Engineer: The target is a DUF3567 family protein from Betaproteobacteria: MNLVYVSPQYQVVEYAGERGGFELINRQLGVGTYLRGEMADKFRRSLSDVFQEEPTEELVDEFLGNFDELMRQPAVFH

The starting nanobody, numbered sequentially rather than by an antibody scheme, is: EVQLVESGGGTVQPGGSLRLSCEVSGTIRKILVSGWDRQAPGKQRELVATINSVGIIRYADSVKGRFAISRDKDKNTVYLEMNNLKPEDTAVYYCDVLYISSDPLPARLSWGQGTQVTVSS

Predicted complex (target, then binder):
Amino acid sequence: MNLVYVSPQYQVVEYAGERGGFELINRQLGVGTYLRGEMADKFRRSLSDVFQEEPTEELVDEFLGNFDELMRQPAVFH
Amino acid sequence: EVQLVESGGGTVQPGGSLRLSCEVSGTIRKILVSGWDRQAPGKQRELVATINSVGIIRYADSVKGRFAISRDKDKNTVYLEMNNLKPEDTAVYYCDVLYISSDPLPARLSWGQGTQVTVSS
């Protein structure tokens, strides 16, 4: 379990191993989603690109905001 | 369901140019990440270029400075302009998208059928 990013609105947690992937959390609503497999791979690369541009909280939250419709499940441990 | 249709491939001489298009059709709410991969015969599929939802672009080193990815959000179309083509660029080019459909399902990842690019001497 690795906390990759946190802001007032969002949290991103990376999990290693066979069932590894990313948990994306909307902290304001207490809901999230889990990305795995090739989707997690594409998300990882895309998030890395955002961080390489010396991101502001505003930029990262804008990026994560495009995933809002996916964050529909109560936040849970994996 | 969403369909991806690649077009614009063909045969060109070294130094030539092509513009690939990928039209994304169907009930789609939002494209999260889009890009192009390629696969030459007997080789593994490799990343060519990506563009994400905030407009940040990544290129493979082998194509940087020669290829340009762009996207038209109004048409849900992703483009790859390829300039100064080399024989090493010969491959099937695949458009891919990570997207949210109109269904309340998790994110989806789709690829097209591919378009052939051949650079022959």

Analyst: Every structure and outcome here is a computed prediction, with nothing measured in a lab.

Engineer: What happens in the first trial, with L98I and R108K in the binder's CDR3?

Analyst: The pair scores below the start. Originally, L98 rests against the target's M39, which R108 only grazes. The mutant cannot be placed reliably on the target, so there are no new contacts to explain the drop.

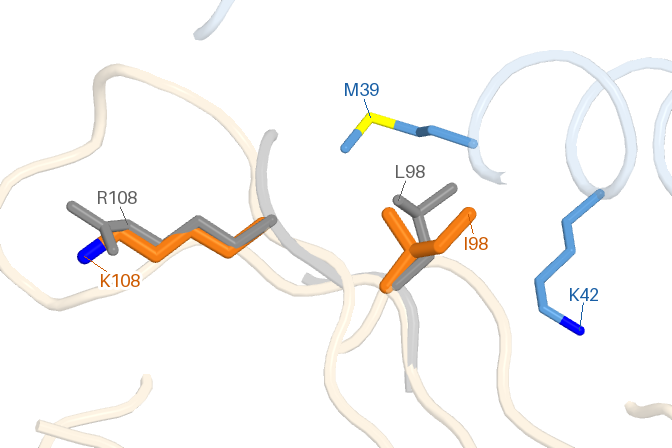
L98I and R108K beside target M39 and K42, with old side chains gray, new ones orange and target residues blue. Here and below, any dashes link polar atoms that lie close in one sampled model; the description keeps to bonds found in a majority of the models.

Engineer: How about L32N in CDR1 with L109D in CDR3?

Analyst: That also scores below the start. N32 hydrogen-bonds to the backbone of target N66, but binder K30 loses its bond to that residue. D109 forms a salt bridge with target K42, while giving up leucine's packing against E38 and M39 and bringing a negative charge near E38. Repulsion and lost nonpolar contact may outweigh the new bonds.

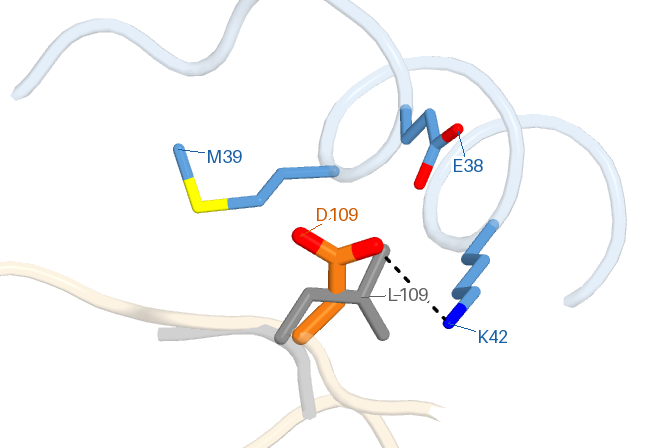
L109D with target E38, M39 and K42.

Engineer: And V54K in CDR2 with P106Y in CDR3?

Analyst: This trial scores far below the start. V54 sits against target L59, E62 and F63, whereas P106 just brushes target L70. A charged lysine plausibly suits that largely hydrophobic patch poorly, but the mutant has no dependable modelled position, and the tyrosine could also matter.

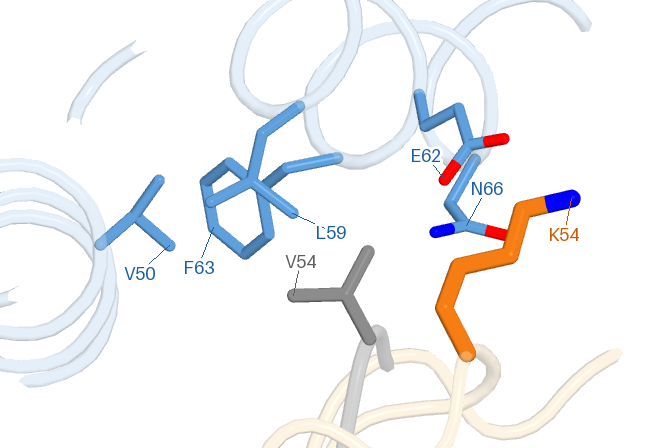
V54K among target V50, L59, E62, F63 and N66.

Engineer: What do V54I and R58H do in CDR2?

Analyst: They score above the start, making this design the incumbent. I54 meets the same target residues as valine with a larger hydrophobic side chain. H58 gives up arginine's salt bridge to target D49 but stays against it, and adds packing and a hydrogen bond with target R45. Elsewhere, binder W111 loses contact with target E38. Either mutation could account for the gain.

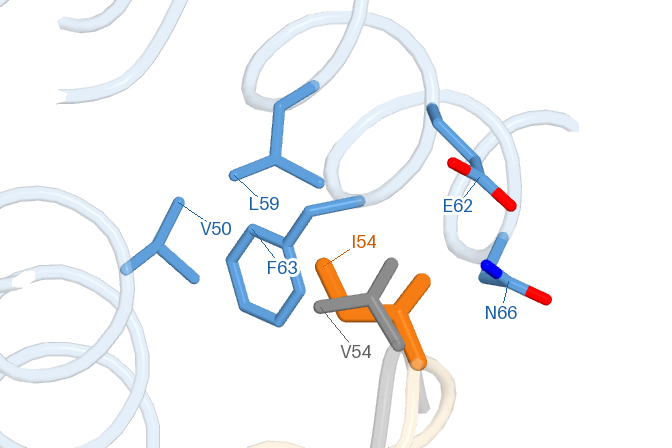
V54I among target V50, L59, E62, F63 and N66.

Engineer: On that incumbent, what about R29K and L32I in CDR1?

Analyst: The result scores below it. K29 preserves the salt bridge to target E69. I32 keeps leucine's contact with target F67 but not with N66, which also loses its hydrogen bond from binder K30 and its packing with binder S53. Branching closer to the backbone may disturb the fit around N66.

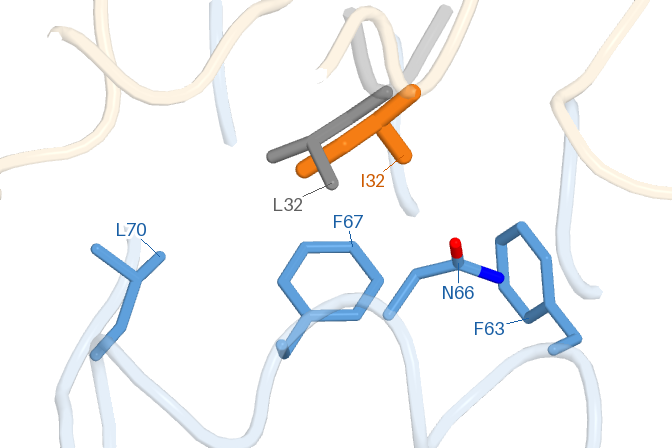
L32I near target F63, N66, F67 and L70.

Engineer: What if I54V restores the valine, alongside R108K?

Analyst: It scores level with the incumbent, so neither is kept. Valine still reaches target L59, E62 and F63, and lysine skims target M39 as arginine does. Both valine and isoleucine seem acceptable at 54.

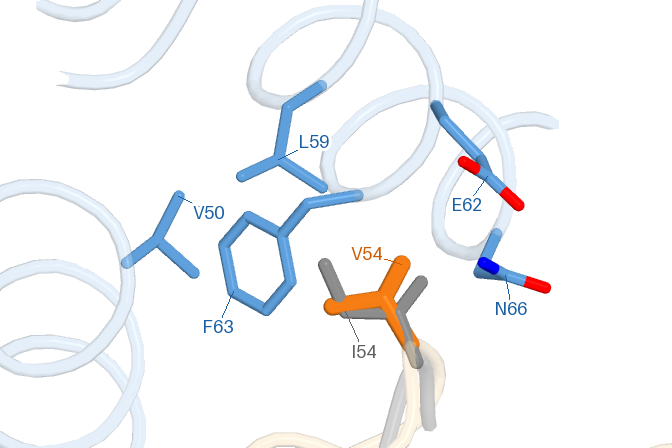
I54V among target V50, L59, E62, F63 and N66.

Engineer: How do L98F and P106T fare in CDR3?

Analyst: They score far above the incumbent, and both carry forward. Where leucine leans on target M39, F98 spans L35, M39, K42 and F67. T106, like proline, hardly meets target L70. The aromatic ring may fill this mostly nonpolar site better, though the trial does not separate the mutations.

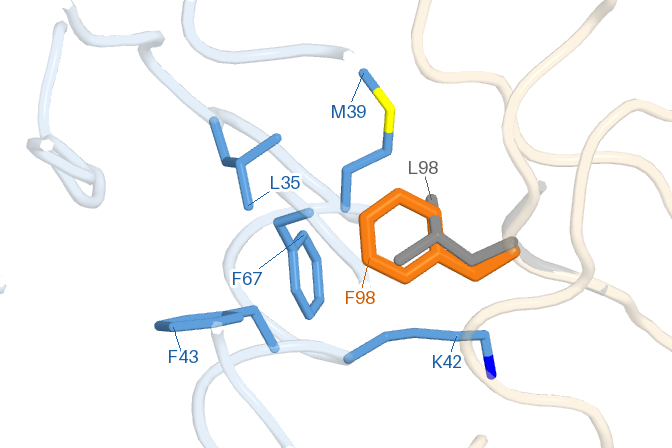
L98F with target L35, M39, K42, F43 and F67.

Engineer: Next, S53A in CDR2 and P104D in CDR3?

Analyst: This design scores above the incumbent and replaces it. A53 stays against target N66 without serine's hydrogen bond. Proline at 104 has no consistent target contact, while aspartate just reaches target R72. Opposite charges might help there, but the contacts do not clearly explain the gain.

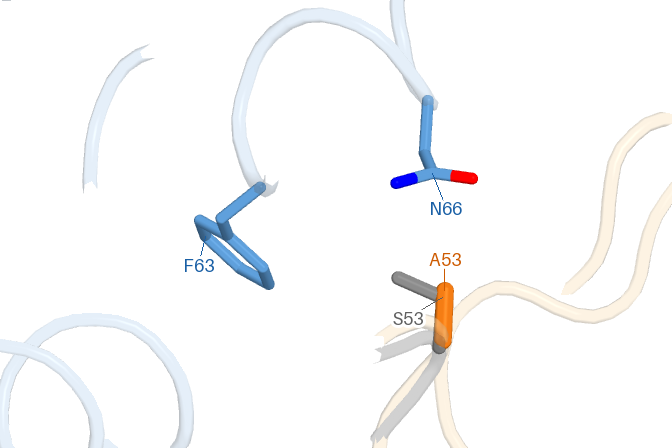
S53A beside target F63 and N66.

Engineer: What comes of L32H with D104T?

Analyst: It scores below the new incumbent. H32 retains contact with target N66 and F67 and hydrogen-bonds to N66, but binder K30 loses its own bond there. T104 remains at the fringe of target R72, now without a charge. As with asparagine, a polar side chain at 32 may compete with K30.

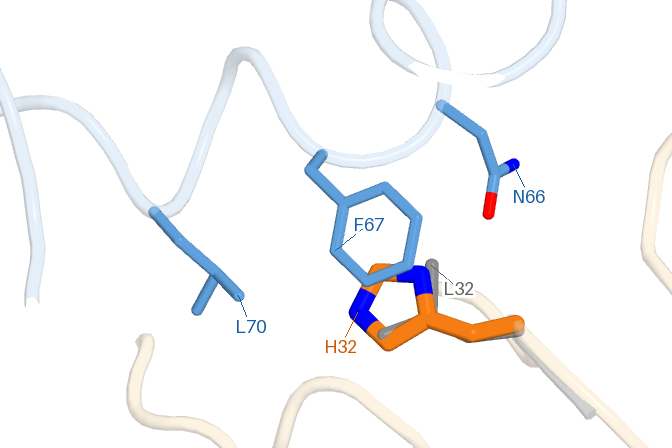
L32H near target N66, F67 and L70.

Engineer: And R29V with L109I?

Analyst: Those score about even with the incumbent, which stays. V29 still touches target E69 but cannot form the salt bridge, suggesting that bridge is dispensable. I109 covers target E38, M39 and K42 just as leucine does.

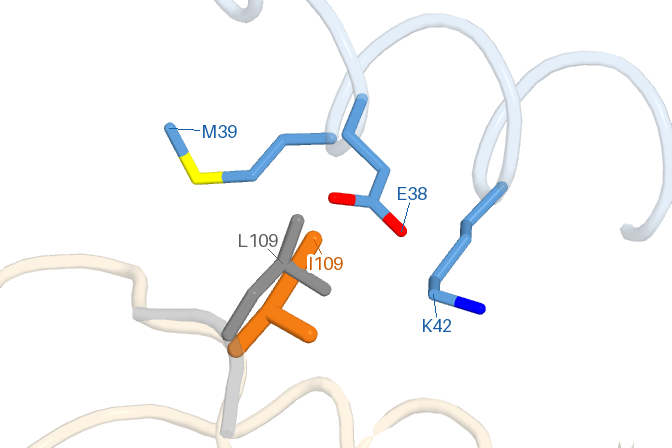
L109I with target E38, M39 and K42.

Engineer: What about L32V and L109Y?

Analyst: Together they score below the incumbent. V32 keeps leucine's partners, but Y109 loses target M39 while retaining E38 and K42. The incumbent's hydrogen bonds from N52 to target S46 and from H58 to target D49 also disappear. A bulky ring at 109 may shift the binder enough to disturb CDR2, though valine could contribute.

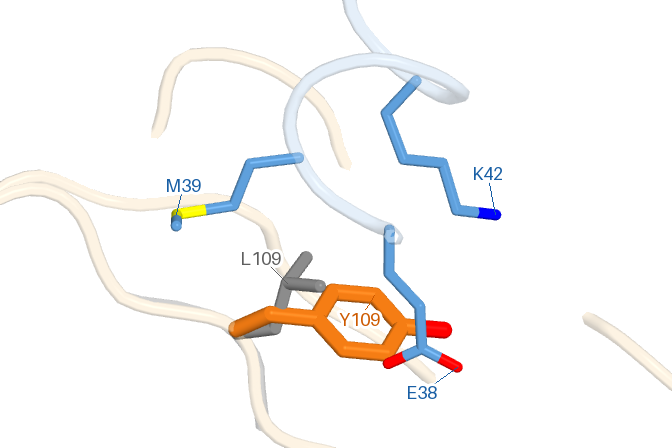
L109Y with target E38, M39 and K42.

Engineer: How does R29S do with L105V in CDR3?

Analyst: The score is essentially unchanged, and neither is adopted. S29 replaces the salt bridge to target E69 with a hydrogen bond. V105 keeps the backbone hydrogen bond to target R72 and adds packing against E69 and R72, with no evident net benefit.

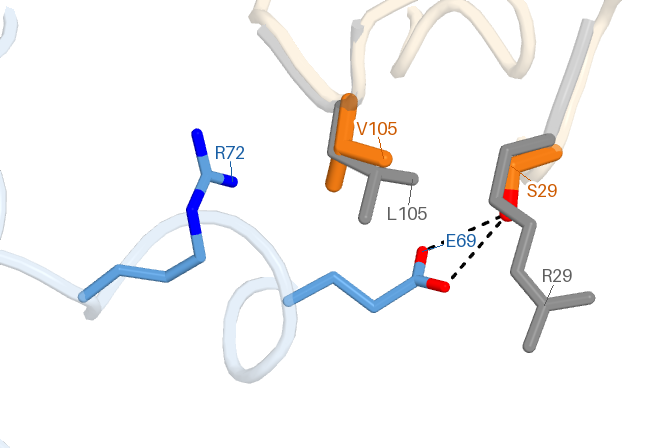
L105V and R29S beside target E69 and R72.

Engineer: And R29S paired with V33I in CDR1?

Analyst: Again the design scores level, leaving the incumbent in place. S29 hydrogen-bonds to target E69 as before. V33 only grazes target S46, while the larger isoleucine settles against both K42 and S46. Added contact does not necessarily improve a prediction.

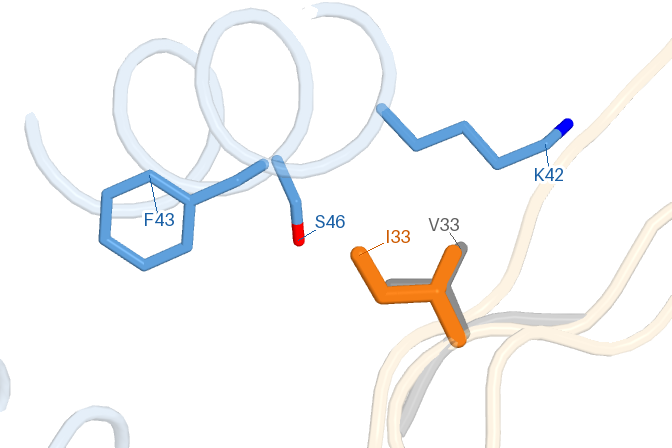
V33I near target K42, F43 and S46.

Engineer: What happens with I56V in CDR2 and the reversion F98L?

Analyst: They score about the same as the incumbent, which is retained. V56 keeps isoleucine's contacts with target D49, V50 and E53. L98 touches target M39 and K42 but loses L35 and F67. The contacts do not explain why this costs so little, and it cautions against crediting phenylalanine alone for the earlier large gain.

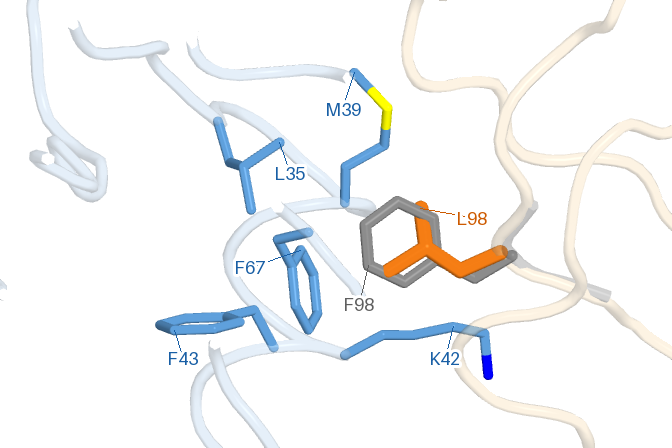
F98L with target L35, M39, K42, F43 and F67.

Engineer: How about F98V with L109F?

Analyst: That combination scores below the incumbent. V98 no longer reaches target L35 or F67, and F109 loses target M39. Binder D37 gains a salt bridge to target K42, but binder N52 and H58 lose their hydrogen bonds. The resemblance to the L109Y trial suggests that rings fit poorly at 109, although the shorter side chain at 98 may share the blame.

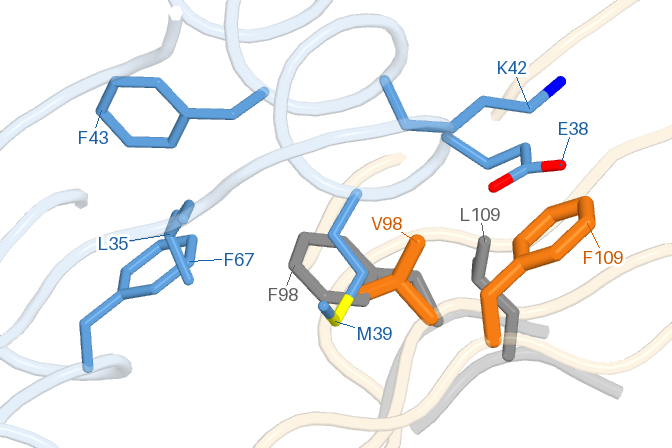
F98V and L109F with target L35, E38, M39, K42, F43 and F67.

Engineer: What about I56V with the reversion H58R?

Analyst: It scores on a par with the incumbent, so nothing changes. V56 loses target V50 this time. R58 regains the salt bridge to target D49 but lies near the positively charged target R45, so attraction and repulsion may offset each other.

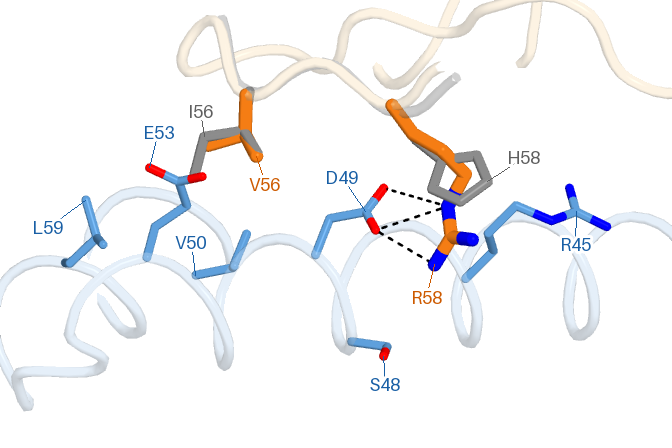
H58R and I56V near target R45, D49, V50 and E53.

Engineer: And R29T with F98D?

Analyst: This one scores far below the incumbent. T29 loses the salt bridge and nearly all contact with target E69. D98 stays against target M39 and K42 but loses L35 and F67, and the hydrogen bonds from binder N52 and H58 vanish. Since other trials tolerate losing the bridge at 29, the likelier cause is a carboxylate in the hydrophobic surroundings of 98.

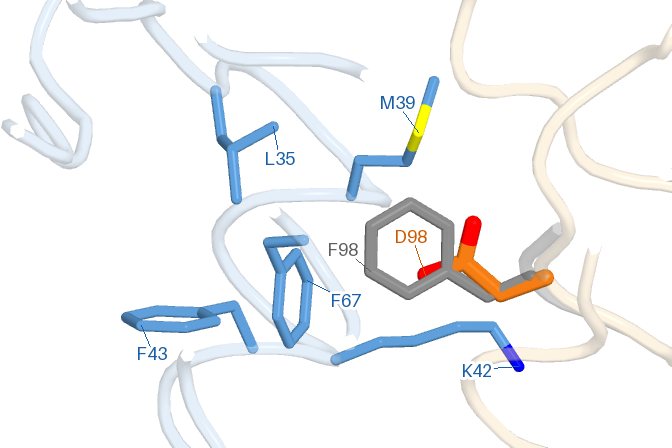
F98D with target L35, M39, K42, F43 and F67.

Engineer: What does L32M do alongside A107P in CDR3?

Analyst: The pair scores level with the incumbent and is not kept. Methionine, flexible and nonpolar, preserves leucine's contacts with target N66 and F67. P107 keeps alanine's contact with target L70 and adds L35 and M39, without an apparent advantage.

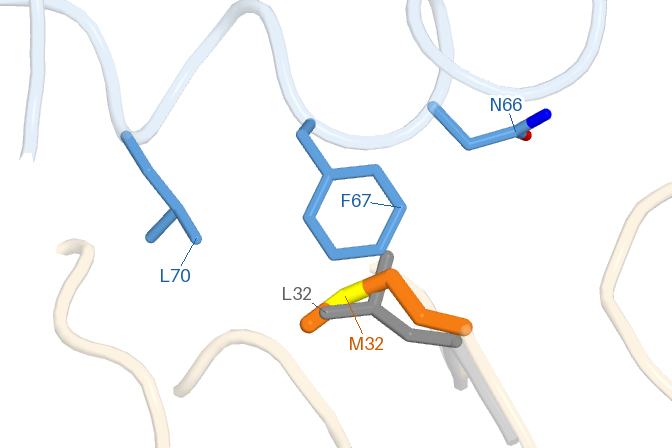
L32M near target N66, F67 and L70.

Engineer: Which design is best overall?

Analyst: The incumbent carrying S53A, V54I, R58H, L98F, P104D and P106T scores far above the start and has a confidently predicted interface. Its sequence is: EVQLVESGGGTVQPGGSLRLSCEVSGTIRKILVSGWDRQAPGKQRELVATINAIGIIHYADSVKGRFAISRDKDKNTVYLEMNNLKPEDTAVYYCDVFYISSDDLTARLSWGQGTQVTVSS

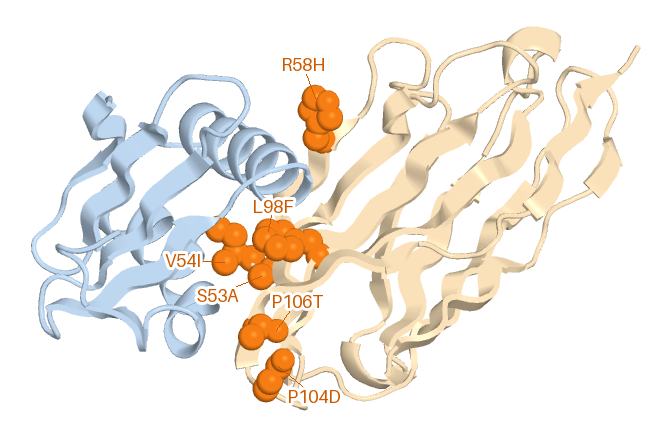
The final complex, with the target pale blue, the binder pale orange and side chains that differ from the start as orange spheres.

Engineer: What does this target want from a binder?

Analyst: The predictions favor nonpolar side chains laid against its helices. In CDR3, that means phenylalanine at 98 against target L35, M39, K42 and F67, with leucine tolerated in one pairing, and leucine or isoleucine at 109. CDR2 suits isoleucine or valine at 54, against target L59 and F63, and at 56. CDR1 suits leucine or methionine at 32, against target N66 and F67.

Around that packing, the best design keeps hydrogen bonds from K30, N52 and H58 to target N66, S46 and D49 respectively, plus a salt bridge from D96 to target K42. Position 29 appears permissive, and 58 accepts histidine or arginine.

Because the mutations come in pairs, individual preferences remain inferences. The predictions argue against lysine at 54, aspartate at 98 or 109, aromatic rings at 109, and polar or beta-branched side chains at 32.